# Side-chain swaps in a nanobody against pyridoxine 5'-phosphate synthase

The site on bacterial pyridoxine 5'-phosphate synthase posed a mixed chemical problem. Nonpolar side chains lay among charged ones, across helices, loops and a short strand, so a binder had to cover greasy surface while leaving polar groups access to a partner or to water.

Target sequence: MASRRDRVAEAVARLRDAGIRVATFLDPEASEIDASVAIGVDAVELHTGRFAEAPEGRDRDRELEALRSASARIVSAGIGLHAGHGLNYRNVREVAAIPEMAELNIGHAIVCRAVFVGLEQAVREMRGRIEAAF

Starting nanobody sequence: QVQLQESGGGLVQAGGSLRLSCAVSGSTEGIVITGWYRQAPGKQREFVASINRGGNTNYRDSVKGRFTISRDNAKNTVYLQMNSLKPEDTAVYYCNAVSLTVGLGYRREDYWGQGTQVTVSS

Predicted structure:
Amino acid sequence: MASRRDRVAEAVARLRDAGIRVATFLDPEASEIDASVAIGVDAVELHTGRFAEAPEGRDRDRELEALRSASARIVSAGIGLHAGHGLNYRNVREVAAIPEMAELNIGHAIVCRAVFVGLEQAVREMRGRIEAAF
Amino acid sequence: QVQLQESGGGLVQAGGSLRLSCAVSGSTEGIVITGWYRQAPGKQREFVASINRGGNTNYRDSVKGRFTISRDNAKNTVYLQMNSLKPEDTAVYYCNAVSLTVGLGYRREDYWGQGTQVTVSS
């Protein structure tokens, strides 16, 4: 009898055979990443909520290191590296600086800023913050 | 699309100098950093130098003081001036550019040239 993981892996394979890219959205933990590697996804999006909500100091540093460690594991597996959830103008730079970060998903902060400055300016400001990571 | 074309490689005696050029063309508005990497036979590609949009530079420790990266924005060209060359600098040198697309998200793309051979003889 096929396990739940086997059934998910079969579904992922069928989607990919149809030309659909598949990504998982996971906490930055080794067991979660290993499960995604085993089912054969194209990319992993690391959930950045714990980092985004962590108080300044030791707790925030710990969450950032968890993101860095998880990112290295994903890249070593040859899988696309994405991140999102809770990213904003104050915290995006450190996540954008993670080696091989290919995509960031940022919505809420940009829309909220756009209420005050318009969407074009809000995007320009976010671009500036991300550029600072380089 | 961004295209990178390296030039300036060659054979030089130890202690000599070379200047590498990387001509950058195409959709260059998104480029945030340009740099040089090198790869010797049987070894992994390694970082050499970079210059960001603001003009800030970074160097591999083993080349600091000997190599200088610079940019001519009018020509869309990045240079690597290599002085006091040593046999261990022998490698294929690759130009790299990182481009960003930002909207309600962010996407990074890396572009690479085909490489130029630098050979330093003793």

Residues are numbered sequentially along each chain, not by an antibody scheme. Each candidate was built from and compared with the baseline, the best design up to that point. All structures and outcomes were computed, and none was checked by experiment.

## 1. G103M

The G103M swap in CDR3 gave a poorer predicted binder, and the starting design remained the baseline. The binder's Gly103 had only grazed target Ile110 and Val123. With methionine, the complex could not be modelled reliably, so no new contacts were available to explain the result. The loop may have needed glycine's small size or backbone freedom.

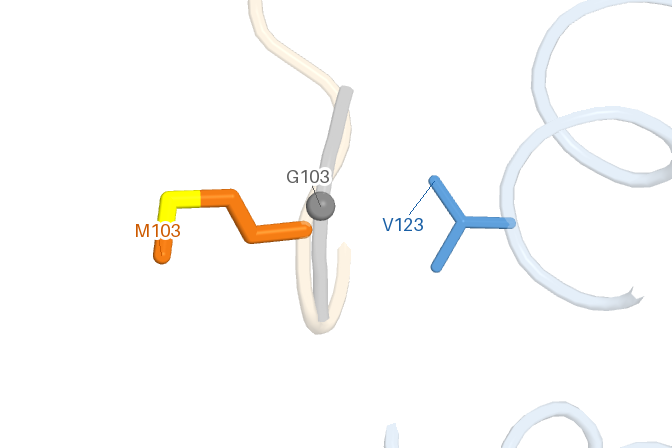
G103M near target Val123, with the old side chain in gray, the new one in orange and the target in blue. Here and below, any dashes link polar atoms that lie close in one sampled model; a bond that most other predictions lack is treated as absent in the text.

## 2. Y106M

With Y106M in CDR3, the nanobody was a far better predicted binder and became the baseline. Tyr106 had packed against target Ala102, Glu103, Leu104 and Ile130 and hydrogen-bonded to the backbone of target Met101. Methionine gave up that bond and the Ala102 contact, but kept the other packing and a main-chain hydrogen bond with target Leu104. Elsewhere, binder Asn52 gained packing against target Phe134.

A flexible, nonpolar side chain probably fitted between the target's strand and helix more easily than a rigid ring, enough to outweigh the lost hydrogen bond.

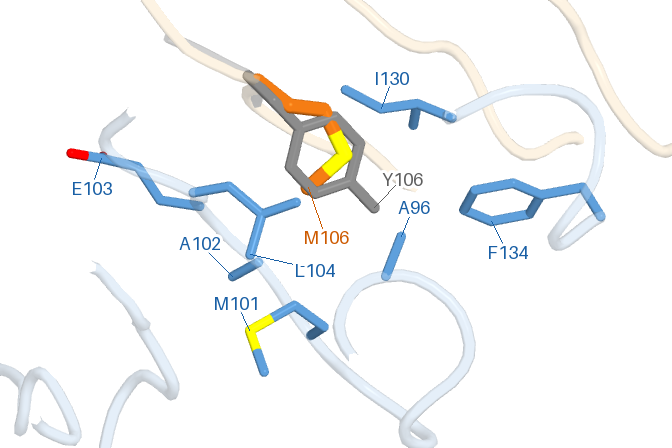
Y106M among target Met101, Ala102, Glu103, Leu104 and Ile130.

## 3. N56R and L100I

Combining N56R in CDR2 with L100I in CDR3 produced a better predicted binder, and both joined Y106M in the baseline. Asn56 had made no lasting contact, whereas Arg56 brushed target Phe134. Ile100 retained leucine's backbone hydrogen bond to target Arg127 and its packing with Phe134, and now also lay against Arg127. Binder Met106 gained contact with target Met101.

Isoleucine branches closer to the backbone, which may have suited the aliphatic stem of Arg127. Neither swap was tried alone, however, so neither could be credited with the gain.

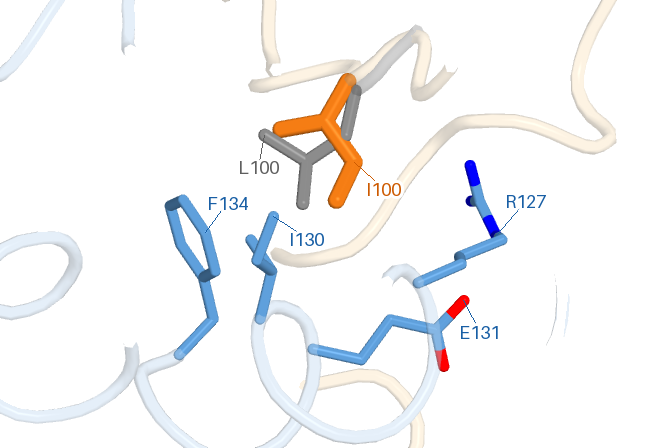
L100I with target Arg127, Ile130, Glu131 and Phe134.

## 4. G30N

G30N in CDR1 yielded a comparable predicted binder and was not retained. In the baseline, Gly30 made only glancing contact with target Arg127, and asparagine did the same. Its amide found no steady partner on the target.

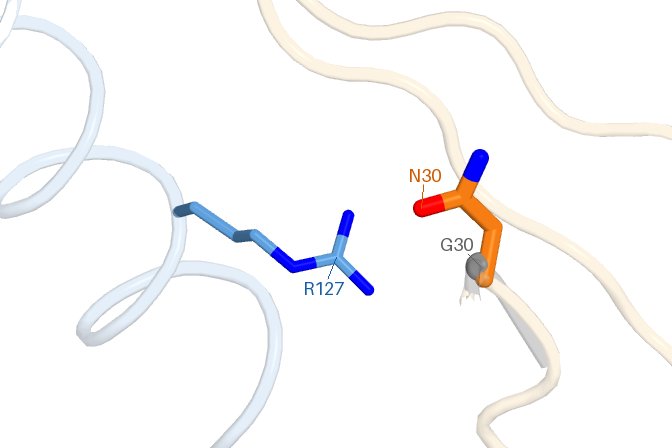
G30N beside target Arg127.

## 5. G105R

The candidate carrying G105R in CDR3 was neither a better nor a poorer predicted binder, so the baseline stood. Gly105 had lightly touched target Leu104, Ile106 and Ile110. Arginine packed against target Glu103 and Asn105 and formed a salt bridge with Glu103.

The neighbouring binder Leu104 gained main-chain hydrogen bonds with target Ile106 and Gly107, while binder Met106 lost target Met101. The cost of stripping water from the new polar contacts may have cancelled their benefit.

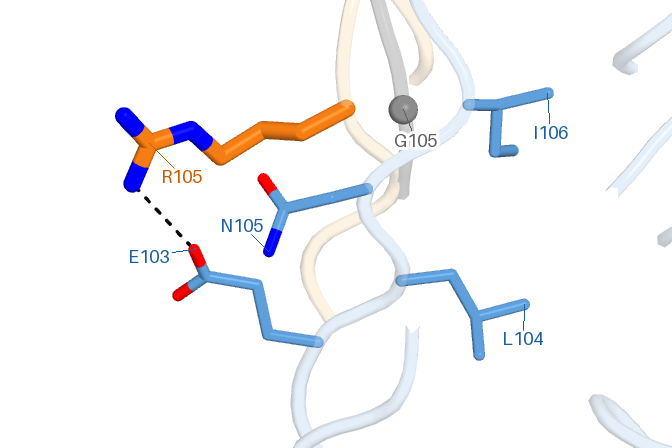
G105R with target Glu103, Leu104, Asn105 and Ile106.

## 6. I33K

After I33K in CDR1, the nanobody was a similar predicted binder, and the swap was dropped. Isoleucine and lysine both just reached target Phe134. Binder Val98 gained packing with that ring, and binder Met106 lost target Met101. Position 33 seemed peripheral enough to accept a charge.

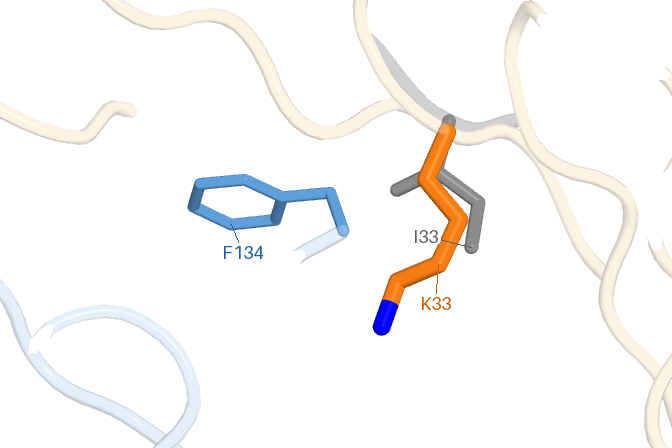
I33K beside target Phe134.

## 7. N52D and R56G

Together, the CDR2 swaps N52D and R56G made a poorer predicted binder, and neither was kept. Asn52 had packed against target Phe134 and hydrogen-bonded to its backbone, whereas Asp52 only skimmed it. Gly56 lacked the faint contact that Arg56 had made with the same residue. Binder Val98 gained packing with Phe134, and binder Met106 lost target Met101.

Unlike asparagine, a charged aspartate side chain cannot donate a hydrogen bond, and it might also be repelled by the carboxylate at the end of the target chain. This was a plausible cause, but the two swaps were not separated.

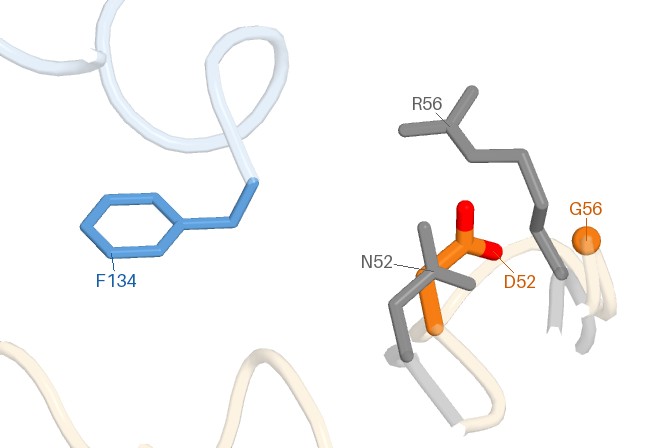
N52D and R56G around target Phe134.

## 8. V32Y

V32Y in CDR1 resulted in a far poorer predicted binder and was discarded. Val32 had rested against target Glu131 and Phe134. Tyrosine kept the Glu131 packing and added a hydrogen bond to it, but lost Phe134. The ring was probably too bulky for the space valine occupied, and the new polar bond did not compensate.

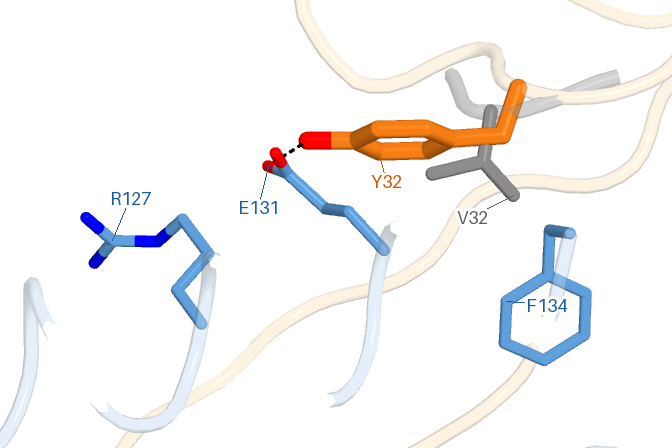
V32Y with target Arg127, Glu131 and Phe134.

## 9. G105N

The CDR3 swap G105N left the nanobody an equivalent predicted binder, and glycine stayed. In place of glycine's light contacts, the new side chain packed against and hydrogen-bonded to target Asn105. Binder Leu104 gained a main-chain bond with target Gly107, and binder Arg107 packed against target Glu103. Binder Met106 lost both Met101 and Glu103 of the target, so gains and losses may have balanced.

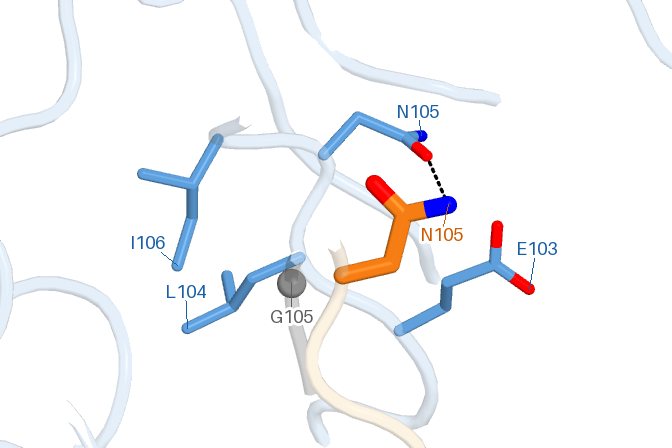
G105N alongside target Glu103, Leu104, Asn105 and Ile106.

## 10. G105A

As a predicted binder, the G105A candidate was on a par with the baseline, which was retained. Alanine merely brushed target Leu104 and Asn105. Binder Leu104 again gained main-chain bonds with target Ile106 and Gly107, suggesting that these did not require a long side chain next door. Against this, binder Val102 lost target Ile130 and binder Met106 lost target Met101.

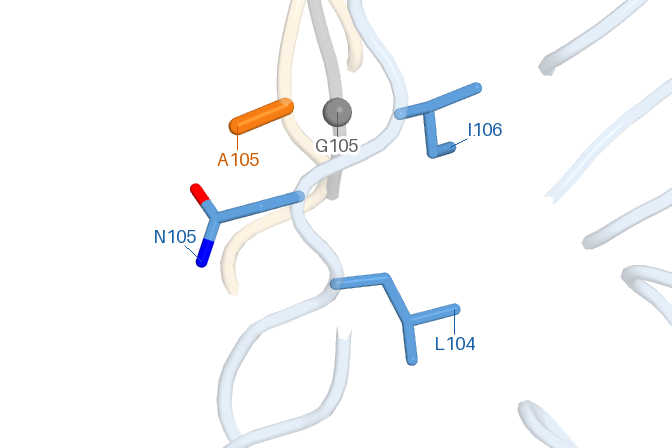
G105A near target Leu104, Asn105 and Ile106.

## 11. I33K and G105R

Pairing I33K with G105R gave much the same predicted binder as the baseline, and the pair was not adopted. Lys33, like isoleucine, hardly reached target Phe134, while Arg105 again added packing and a salt bridge to target Glu103. The extra main-chain bonds of binder Leu104 returned, as did the loss of contact with target Met101. Two individually neutral swaps stayed neutral together.

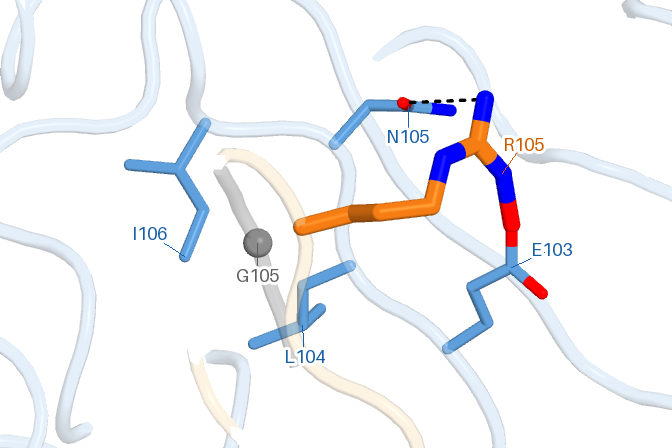
G105R beside target Glu103, Leu104, Asn105 and Ile106.

## 12. G105E

G105E produced a comparable predicted binder and did not displace the baseline. Glutamate replaced glycine's faint contacts with a negative charge close to target Glu103, and the surrounding contacts shifted as they had with alanine. Since opposite charges fared alike at this position, its electrostatic interaction with Glu103 apparently mattered little, perhaps because water screened it.

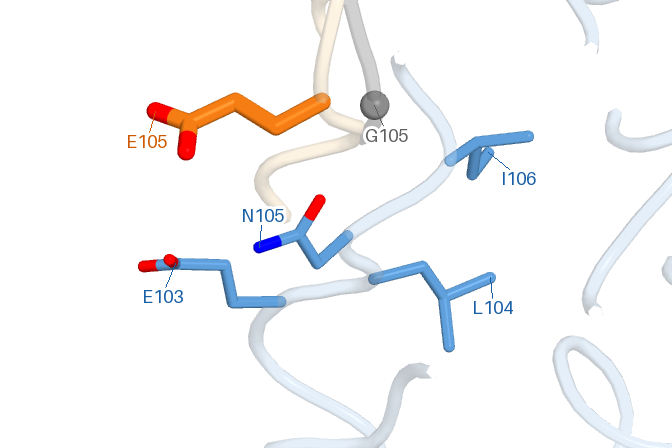
G105E with target Glu103, Leu104, Asn105 and Ile106.

## 13. T101S

With T101S in CDR3, the candidate was no better or poorer a predicted binder, and threonine was kept. Both residues made only marginal contact with target Arg127, so threonine's extra methyl group appeared to contribute little.

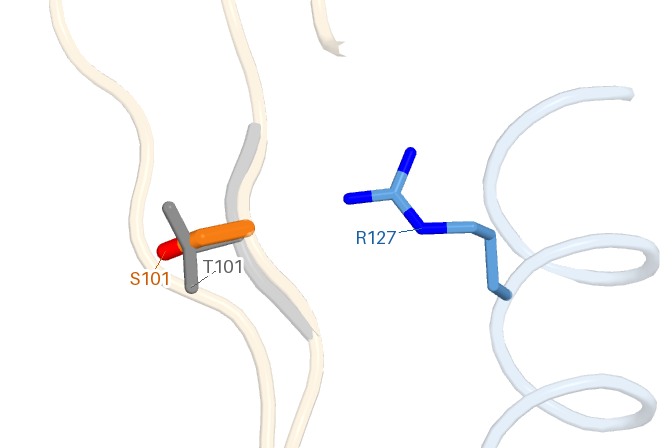
T101S near target Arg127.

## 14. E29Y

The E29Y candidate, altered in CDR1, was a similar predicted binder and was set aside. Glutamate and tyrosine each only grazed target Arg127, consistent with a tolerant position at the rim. A new salt bridge between binder Arg108 and target Glu100 brought no evident benefit.

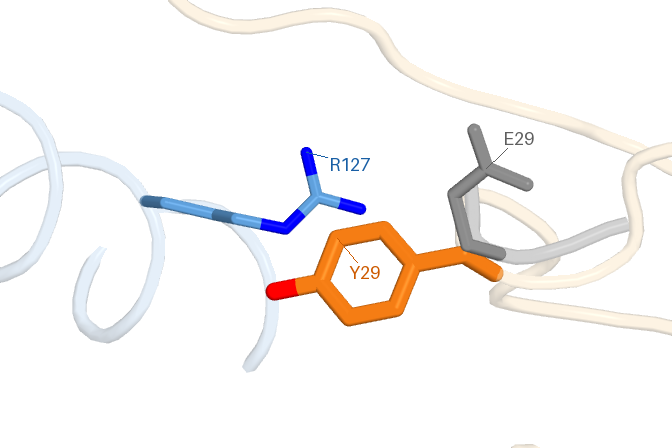
E29Y next to target Arg127.

## 15. V32I

V32I in CDR1 made the nanobody a poorer predicted binder, so valine remained. Isoleucine packed against target Glu131 and Phe134 just as valine had, and the contacts therefore did not explain the decline. Taken with V32Y, the result suggested a tight space in which even one more carbon was costly.

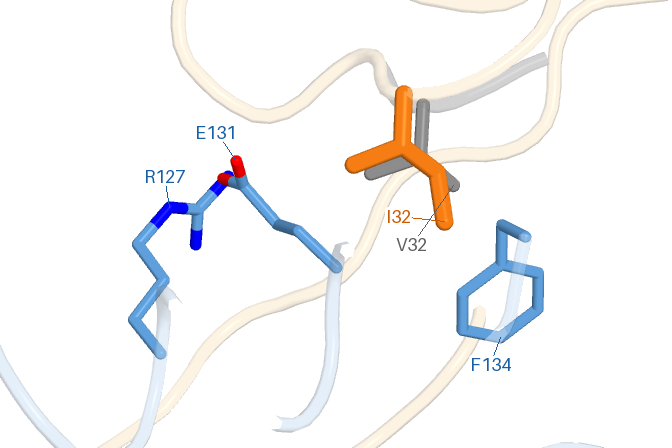
V32I among target Arg127, Glu131 and Phe134.

## 16. G30D

G30D in CDR1 gave an equivalent predicted binder and was not carried forward. Where glycine had scarcely met target Arg127, aspartate formed a salt bridge and a backbone hydrogen bond with it. Binder Val102 lost its packing with target Ile130. That loss may have offset the gain, or the ion pair may have been too exposed to add much.

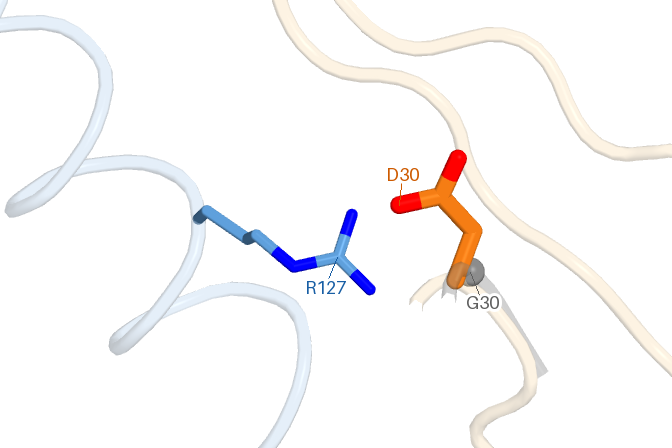
G30D beside target Arg127.

## 17. G105M

The G105M candidate roughly matched the baseline as a predicted binder and did not replace it. Methionine packed against target Glu103, which glycine had not done, and the nearby gains and losses repeated those seen with alanine. A long nonpolar side chain thus offered no more here than a small, polar or charged one.

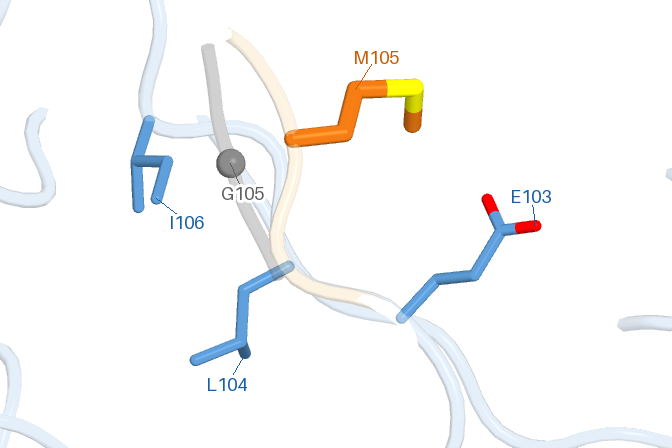
G105M with target Glu103, Leu104 and Ile106.

## The resulting design and what the target favored

The best design carried Y106M, N56R and L100I. It was a far better predicted binder than the starting nanobody, although its interface was modelled with only moderate confidence.

Final sequence: QVQLQESGGGLVQAGGSLRLSCAVSGSTEGIVITGWYRQAPGKQREFVASINRGGRTNYRDSVKGRFTISRDNAKNTVYLQMNSLKPEDTAVYYCNAVSITVGLGMRREDYWGQGTQVTVSS

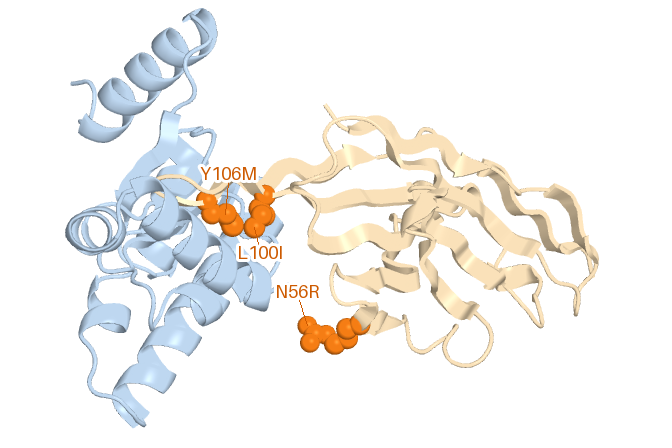
The whole final complex, with the target in pale blue, the binder in pale orange and the side chains changed from the start as orange spheres.

The predictions favored well-fitted nonpolar side chains on two adjoining patches. Along the target's strand, methionine was strongly preferred to tyrosine at binder position 106, where it packed against target Met101, Glu103, Leu104 and Ile130. Main-chain hydrogen bonds joined binder Met106 and Arg108 to target Leu104 and Ala102, respectively. Around target Arg127, Glu131 and Phe134, the preferred binder residues were a compact valine at 32, isoleucine at 100 and a hydrogen-bonding asparagine at 52, with arginine at 56. The evidence for those last three came only from paired swaps.

Binder Val102 and Leu104 supplied further nonpolar packing against the helices, while binder Arg53 and Arg107 formed salt bridges with target Glu131 and Glu103, respectively. None of these four positions was varied.

The predictions argued against enlarging binder Val32, replacing Gly103 with methionine, or combining Asp52 with Gly56. Swaps at binder positions 29, 30, 33, 101 and 105 were tolerated but brought no clear predicted gain, even when they added salt bridges or hydrogen bonds.